Antibody Fv variants against the protein Q10081

Our target is the protein with UniProt accession Q10081. The site we are looking at is the end of a helix bearing glutamates and glutamines, together with the serine-rich loop that follows it.

Target sequence: MSNLEFVYKYFNSLDVKELYDIYLLRTNVFVVEQKCAYPEVDEIDLKCGHLMLRNANGKLVAYARLIPEQQQTVRIGRVVVDPDERKNGYGRKLMLQALETSKQEFSSSKTFVLSSQEYAQPLYRSVGFKKCSDAYLEDGIPHVEMRLEL

The binder is an antibody Fv, and it starts as: VH: EVQLLESGGGLVQPGGSLRLSCAASGFTFSSYAMSWVRQAPGKGLEWVSLISGSGDSTYYADSVKGRFTISRDNSKNTLYLQMNSLRAEDTAVYYCARTEDTGYTFYHMDVWGQGTTVTVSS VL: QAVLTQPASLSASPGASASLTCTLRSGINVGTYRIYWYQQKPGSPPQYLLRYQSDSDKQQGSGVPSRFSGSKDASANAGILLISGLQSEDEADYYCMIWYNSAWVFGGGTKLTVL

Folding the sequences together gives this model.
């Protein structure tokens, strides 16, 4: 499958179909599949970059948001792969691209962080993140902070 | 009008030191990142170093890392480049350039000085 | 392996178009990087022309004529500077630039001759 396309846009550049696709994917996975009954849409979406991976048919197969934070830090959040597409290595491709895009779009950044559920830690370790906190609850689900320093 | 004026170039022996200055006027200096870019005679452009508007972040080309130090004094609207352990290959015209900085992203160099010449020769 | 490769020279006739390429090293995908272009005439500092990421994320330098435009050729892994309606004053050196690995990186430059 060689016709994958990454699309990156800051919020104000998203069109309505892109926004629809993003929220459909995020809500189907985080709210419906994972049963997280918390507000999925938040105001961070208005002030961050949105990284989309689309297949040859134009389907949104993976997504992450890139959030500039204080102290030269970028937070990668809402990392998600369409459930029907999970056996294709898109999670790793997405994370590698998220790092490269963040270095380009937030060129002063030196630190990358994310909040990881237990099942996702191996993915993030495979691209260079290291656990940097004890477990904590986020919306009732155990998470750990993970960090990559340049 | 936005102006950048480099000074401090000259002839220096290998192993010597030199300090370049770039006087800025016509804009809010602390709001812009600044770069040094050099060009050896008859050669292309080589970026040397960048410093953020606040001065908190500095970046260096591998060819100068450990030998050159970029700094700025925002109260004097002046950018500096301290060059130590100079080599013949450091011979070039050195430009200072203003870099658009959105607080998170460095963009192009929109205003350039006329350059100051550094010659490293025995 | 240079990060950015530009042909050393290119010639084109007045009124024609010139297509200047900036090829990224194998393993660095042009789709990820914003490509910046500069013009330099003899005896003068470089001048910013434009930057290009995509048709929805591009910017023309102040006072730069619309006959200068940027694009990308994904199959060649290259950024493209197109100069249409060539004029004699377009004869200059042209450099591409990207932010890569926490550094600005310039290409080697292309000398454009208009004859």
């Amino acid at each position: 499958m060689s016709n994958l396309e990454f699309v990156y846009k800051y919020f104000n550049s998203l069109d309505v179909k892109e926004l629809y696709d993003i929220y459909l994917l995020r809500t189907n996975v985080f709210v419906v599949e994972q049963k997280c009954a918390y507000p999925e849409v938040d105001e961070i979406d208005l002030k961050c970059g949105h990284l989309m991976l689309r297949n040859a048919n134009g389907k949104l197969v993976a997504y992450a948001r890139l959030i500039p934070e204080q102290q030269q830090t970028v937070r990668i959040g809402r990392v998600v792969v369409d459930p029907d597409e999970r056996k294709n290595g898109y999670g790793r491709k997405l994370m590698l691209q998220a790092l490269e895009t963040s270095k380009q779009e937030f060129s002063s950044s030196k630190t990358f962080v994310l909040s990881s559920q237990e099942y996702a830690q191996p993915l993030y370790r495979s691209v260079g993140f290291k656990k940097c906190s004890d477990a904590y609850l986020e919306d009732g689900i155990p998470h750990v902070e993970m960090r990559l320093e340049l | 009008e936005v102006q950048l004026l480099e000074s401090g170039g000259g002839l220096v022996q290998p192993g010597g030191s030199l300090r370049l200055s770039c006087a800025a006027s016509g804009f809010t200096f602390s709001s812009y990142a600044m770069s040094w870019v050099r060009q050896a005679p008859g050669k292309g452009l080589e970026w040397v170093s960048l410093i953020s508007g606040s001065g908190d972040s500095t970046y260096y080309a591998d060819s100068v890392k450990g030998r050159f130090t970029i700094s700025r004094d925002n109260s004097k609207n002046t950018l500096y480049l301290q060059m130590n352990s100079l080599r013949a290959e450091d011979t070039a015209v050195y430009y200072c350039a203003r870099t658009e900085d959105t607080g998170y992203t460095f963009y192009h160099m929109d205003v350039w000085g006329q350059g100051t010449t550094v010659t490293v020769s025995s | 392996q240079a990060v950015l490769t530009q042909p050393a020279s290119l010639s084109a006739s007045p009124g024609a178009s010139a297509s200047l390429t900036c090829t990224l090293r194998s393993g660095i995908n042009v789709g990820t990087y914003r490509i910046y272009w500069y013009q330099q005439k003899p005896g003068s500092p470089p001048q910013y022309l434009l930057r290009y990421q995509s048709d929805s994320d591009k910017q023309q330098g102040s006072g730069v004529p619309s006959r200068f435009s940027g694009s990308k050729d994904a199959s060649a892994n290259a950024g493209i500077l197109l100069i249409s309606g060539l004029q004699s004053e377009d004869e200059a050196d042209y450099y591409c630039m990207i932010w890569y690995n926490s550094a600005w990186v310039f290409g080697g430059g292309t000398k454009l001759t208009v004859l």

HC and LC mark residues of the binder's heavy and light chains, and numbering runs sequentially along each chain rather than following an antibody scheme. All the structures and effects on binding here come from a prediction model, not from laboratory measurement.

At the outset, the binder's CDR-H3 lies along the target's loop and forms backbone hydrogen bonds with it, while CDR-L1 meets the helix. Each trial alters the best design so far, which we call the current lead.

Trial 1. We begin with LC Q53->M, in CDR-L2, and the modelled interaction gets weaker. The glutamine has no steady target contact, and the methionine only grazes target Y8, Q104 and E105. A few contacts appear elsewhere, but HC S57 loses its hydrogen bond to target Q72, and HC Y104 its backbone bonds to target S108. A nonpolar side chain seems to offer little to this polar patch.

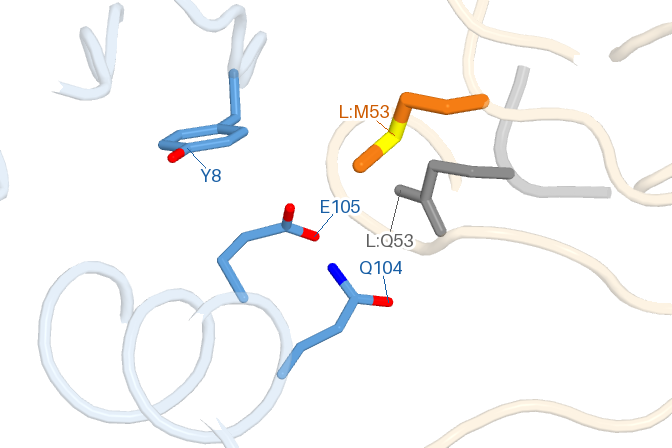
LC Q53->M beside target Y8, Q104 and E105, with the old side chain in gray, the new one in orange and target residues in blue. Throughout, dashed lines are the polar contacts of just the one model drawn; some don't hold up in repeat predictions, and the text doesn't count them.

Trial 2. The pair LC T32->N + LC R34->V, both in CDR-L1, scores far below the starting design. Originally, the threonine hydrogen-bonds to target Q97 and rests against target E100, while the arginine forms a salt bridge with target E105. With both replaced, the model cannot place the binder reliably, and we cannot divide the blame from this trial alone.

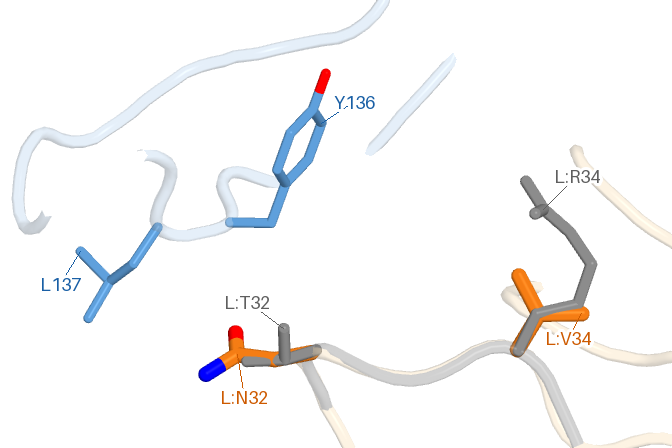
LC T32->N + LC R34->V, with the old binder laid onto the new pose and target Y136 and L137 drawn.

Trial 3. With LC T32->K on its own, predicted binding is greatly reduced. Again there is no trustworthy arrangement to inspect. Lysine might look like a partner for target E100, but the short threonine probably fits against the helix and reaches target Q97 in a way that a long, flexible chain cannot.

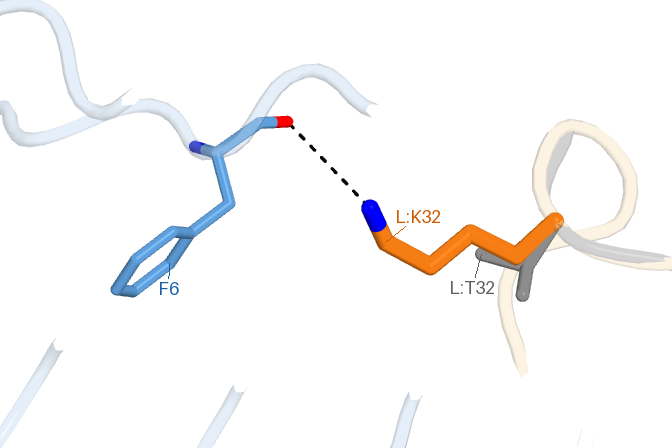
LC T32->K and target F6, with the old binder superimposed on the new pose.

Trial 4. Next is LC Q53->K, and predicted binding improves. Where glutamine has no stable partner, lysine makes a salt bridge with target E105. LC R34 and LC W99 also gain backbone hydrogen bonds to target Q104. Notice that this glutamate lies close to another acid, LC D57, so the added positive charge may also offset their repulsion. This variant becomes the current lead.

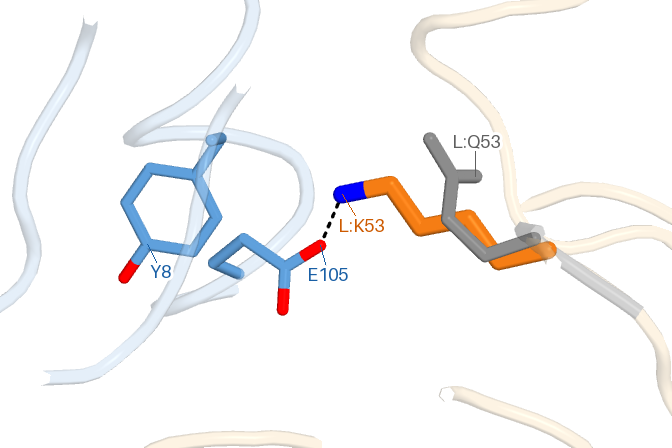
LC Q53->K with target Y8 and E105.

Trial 5. LC R34->N makes the modelled interaction much weaker. The arginine supplies a salt bridge to target E105 and a backbone hydrogen bond to target Q104, whereas the asparagine variant has no dependable placement. Asparagine is shorter and neutral, which suggests that LC K53 cannot stand in for the missing arginine.

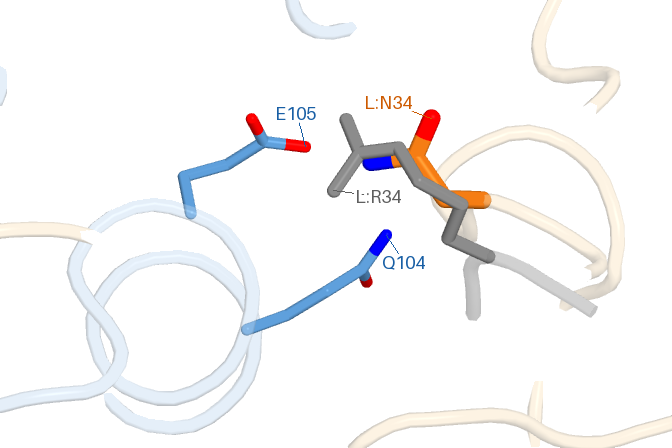
LC R34->N with target Q104 and E105.

Trial 6. Over in CDR-H3, HC F106->H scores below the current lead. Phenylalanine lies against target S107 and S108, and its backbone hydrogen-bonds to the first of these. Histidine keeps that bond but packs against target S108 only. Although hydrogen bonds to target K110 and Q72 appear elsewhere, LC R34 loses its bond to target Q104. The smaller, more polar ring may cover the loop less well.

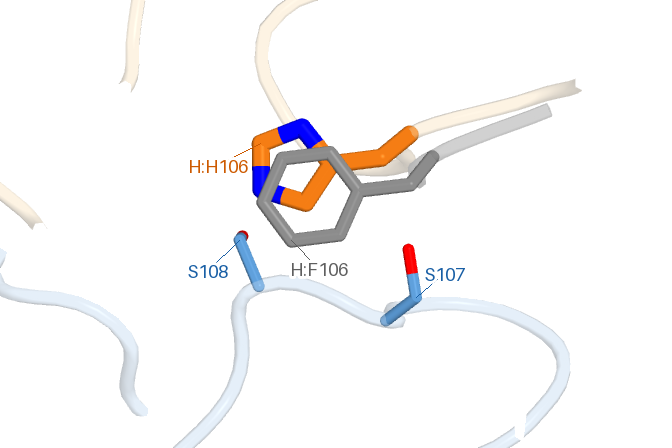
HC F106->H with target S107 and S108.

Trial 7. At the same position, HC F106->Q sharply reduces predicted binding. The ring that covers target S107 and S108 is gone, and the model settles on no convincing complex. Presumably a flexible amide is a poor substitute for that flat surface.

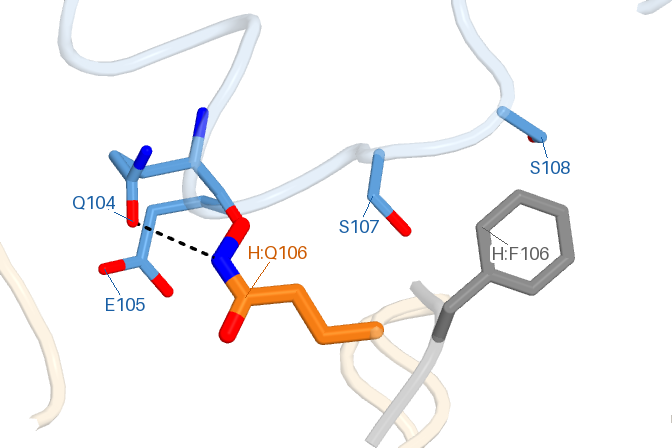
HC F106->Q with target Q104, E105, S107 and S108.

Trial 8. With HC F106->Y, the modelled interaction gets stronger. Tyrosine preserves the backbone hydrogen bond to target S107 and the packing against both serines, while HC Y59 loses a hydrogen bond to the backbone of target S108. The new hydroxyl has no evident partner, so the contacts do not explain the gain. We carry HC Y106 forward alongside LC K53.

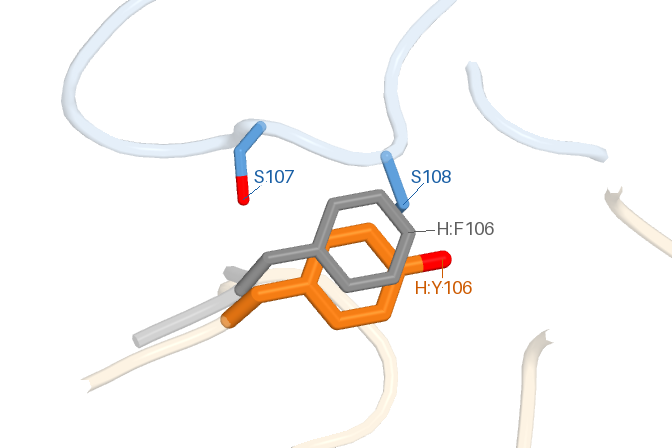
HC F106->Y with target S107 and S108.

Trial 9. Now to CDR-L3, where LC S102->H reduces predicted binding. Serine only brushes target L150, while histidine packs against it and hydrogen-bonds to the backbone of target S109. Other contacts form too, but HC G103 and HC Y104 lose their backbone hydrogen bonds to target S108. The gains apparently fall short of that cost.

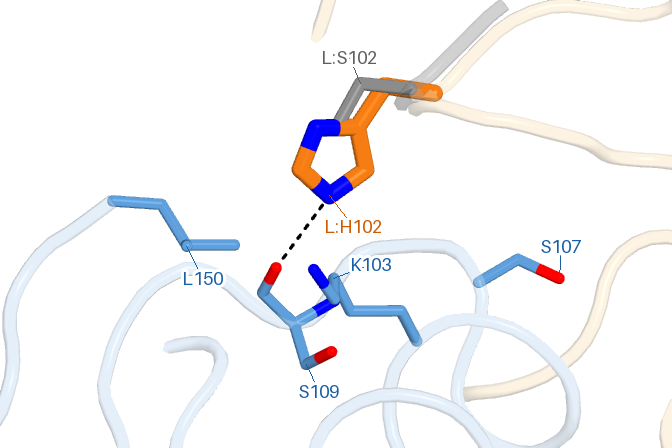
LC S102->H with target K103, S107, S109 and L150.

Trial 10. LC S102->F leaves predicted binding essentially unchanged. Reaching much further than serine, the ring lies against target K103, S109, K110 and L150. HC Y59 also meets target S108, and LC W99 gains a hydrogen bond to the backbone of target S107. However, the same CDR-H3 bonds to target S108 disappear. The trade seems about even, and the current lead keeps its serine.

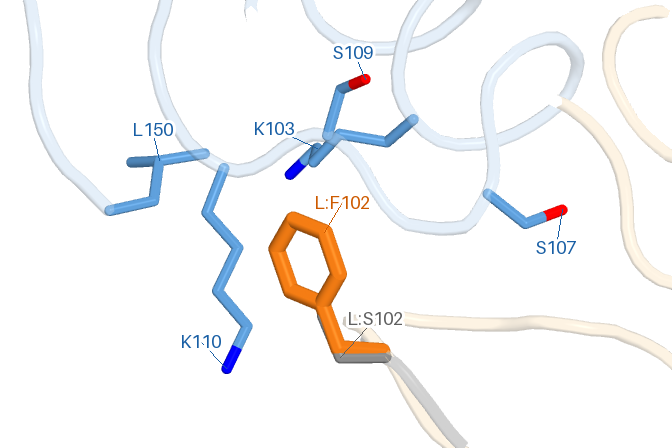
LC S102->F with target K103, S107, S109, K110 and L150.

Trial 11. Back in CDR-L1, LC Y33->R scores far below the current lead. Tyrosine both hydrogen-bonds to target E100 and leans against it; with arginine, the binder's position becomes uncertain. As in trial 3, a positive charge near this glutamate appears unable to replace a side chain of suitable shape.

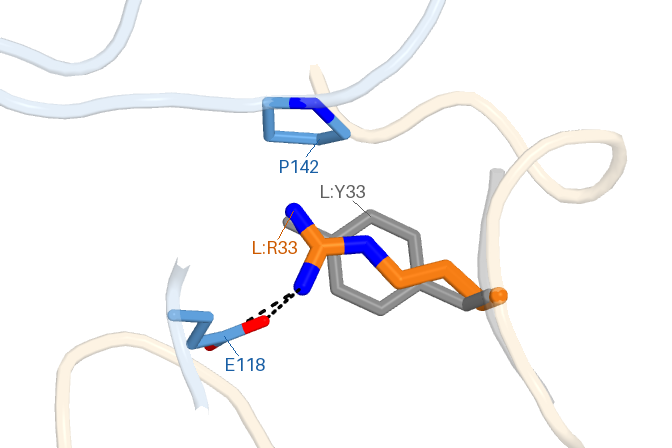
LC Y33->R, with the old binder overlaid on the new pose and target E118 and P142 drawn.

Trial 12. The replacement LC S102->Y scores above the current lead. In place of serine's glancing touch, tyrosine packs against target K103, S109, K110 and L150 and hydrogen-bonds to the backbone of target S109. The gains and losses elsewhere match those with phenylalanine. Compare the three rings: histidine offers the hydrogen bond, phenylalanine the broad packing, and tyrosine both. Having both plausibly outweighs the lost bonds to target S108. LC Y102 joins the current lead.

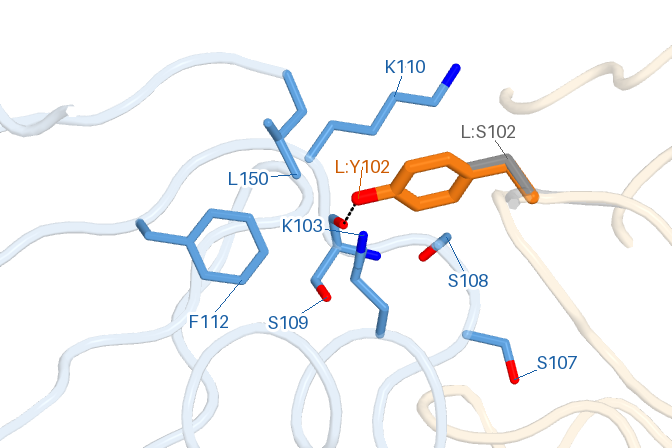
LC S102->Y with target K103, S107, S108, S109, K110, F112 and L150.

Trial 13. With LC K53->I, the modelled interaction gets far weaker. The lysine's salt bridge to target E105 vanishes, and isoleucine, like methionine earlier, merely skims target Y8, Q104 and E105. LC T32 also stops packing against target E100 and meets target F6 and V7. This suggests that the charge helps hold the light chain in position on the helix.

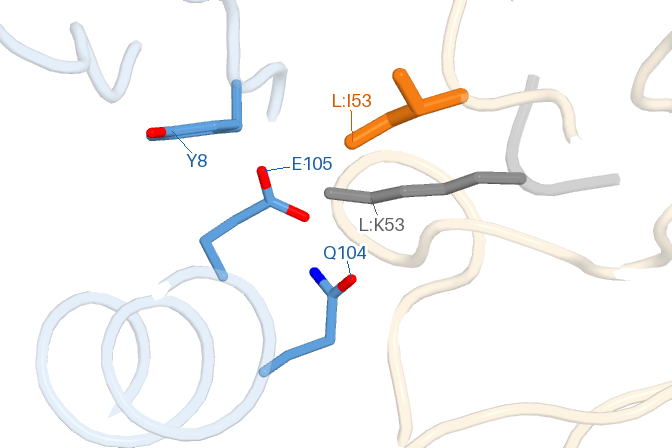
LC K53->I with target Y8, Q104 and E105.

Trial 14. HC Y106->Q greatly reduces predicted binding. Tyrosine's packing and backbone hydrogen bond at target S107 give way to glutamine's packing and hydrogen bond at target Q104. Neighbouring contacts shift as well: HC Y104 finds new backbone partners, HC T105 loses its bond to target E105, and LC Y33 no longer leans on target E100. Without the ring, CDR-H3 seems to slip out of register.

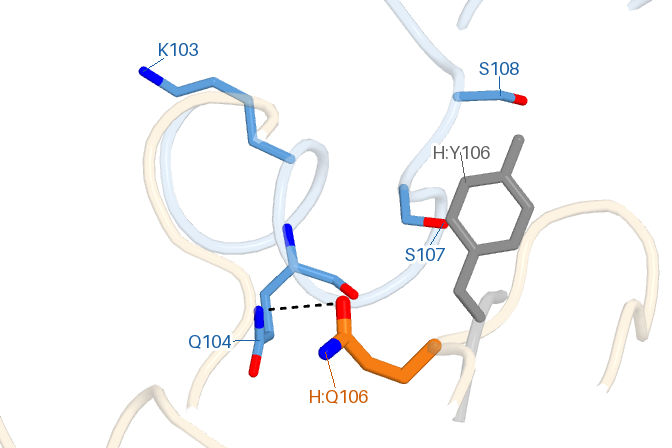
HC Y106->Q with target K103, Q104, S107 and S108.

The best design overall is the one from trial 12, carrying LC Q53->K + HC F106->Y + LC S102->Y. It scores far above the start, and its interface is predicted with confidence.

Final sequence: VH: EVQLLESGGGLVQPGGSLRLSCAASGFTFSSYAMSWVRQAPGKGLEWVSLISGSGDSTYYADSVKGRFTISRDNSKNTLYLQMNSLRAEDTAVYYCARTEDTGYTYYHMDVWGQGTTVTVSS VL: QAVLTQPASLSASPGASASLTCTLRSGINVGTYRIYWYQQKPGSPPQYLLRYKSDSDKQQGSGVPSRFSGSKDASANAGILLISGLQSEDEADYYCMIWYNYAWVFGGGTKLTVL

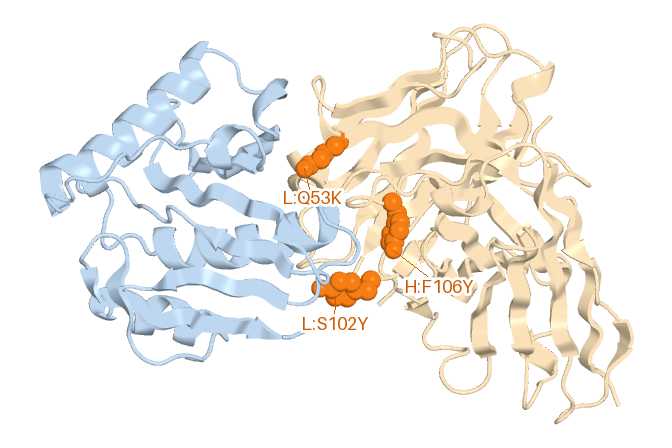
The whole final complex, with the target in pale blue, the binder in pale orange and the side chains that differ from the start as orange spheres.

So what does this target want from a binder? Along the helix, the predictions favor two positive side chains, LC R34 and LC K53, paired with target E105. Target Q97 and E100 are better served by neutral groups that pack and hydrogen-bond, the small LC T32 and the aromatic LC Y33.

Along the loop, the predictions favor aromatic rings supported by hydrogen bonds to the backbone. HC Y104 and LC W99 hold target S107, although neither is varied here. Tyrosine does best of the residues tried at HC 106, over that same serine, and at LC 102, where it combines packing on target K103, K110 and L150 with a bond to target S109.

The replacements to avoid, by these predictions, are nonpolar side chains at LC 53, a short neutral one at LC 34, positive charges at LC 32 or LC 33, histidine at LC 102, and histidine or especially glutamine at HC 106.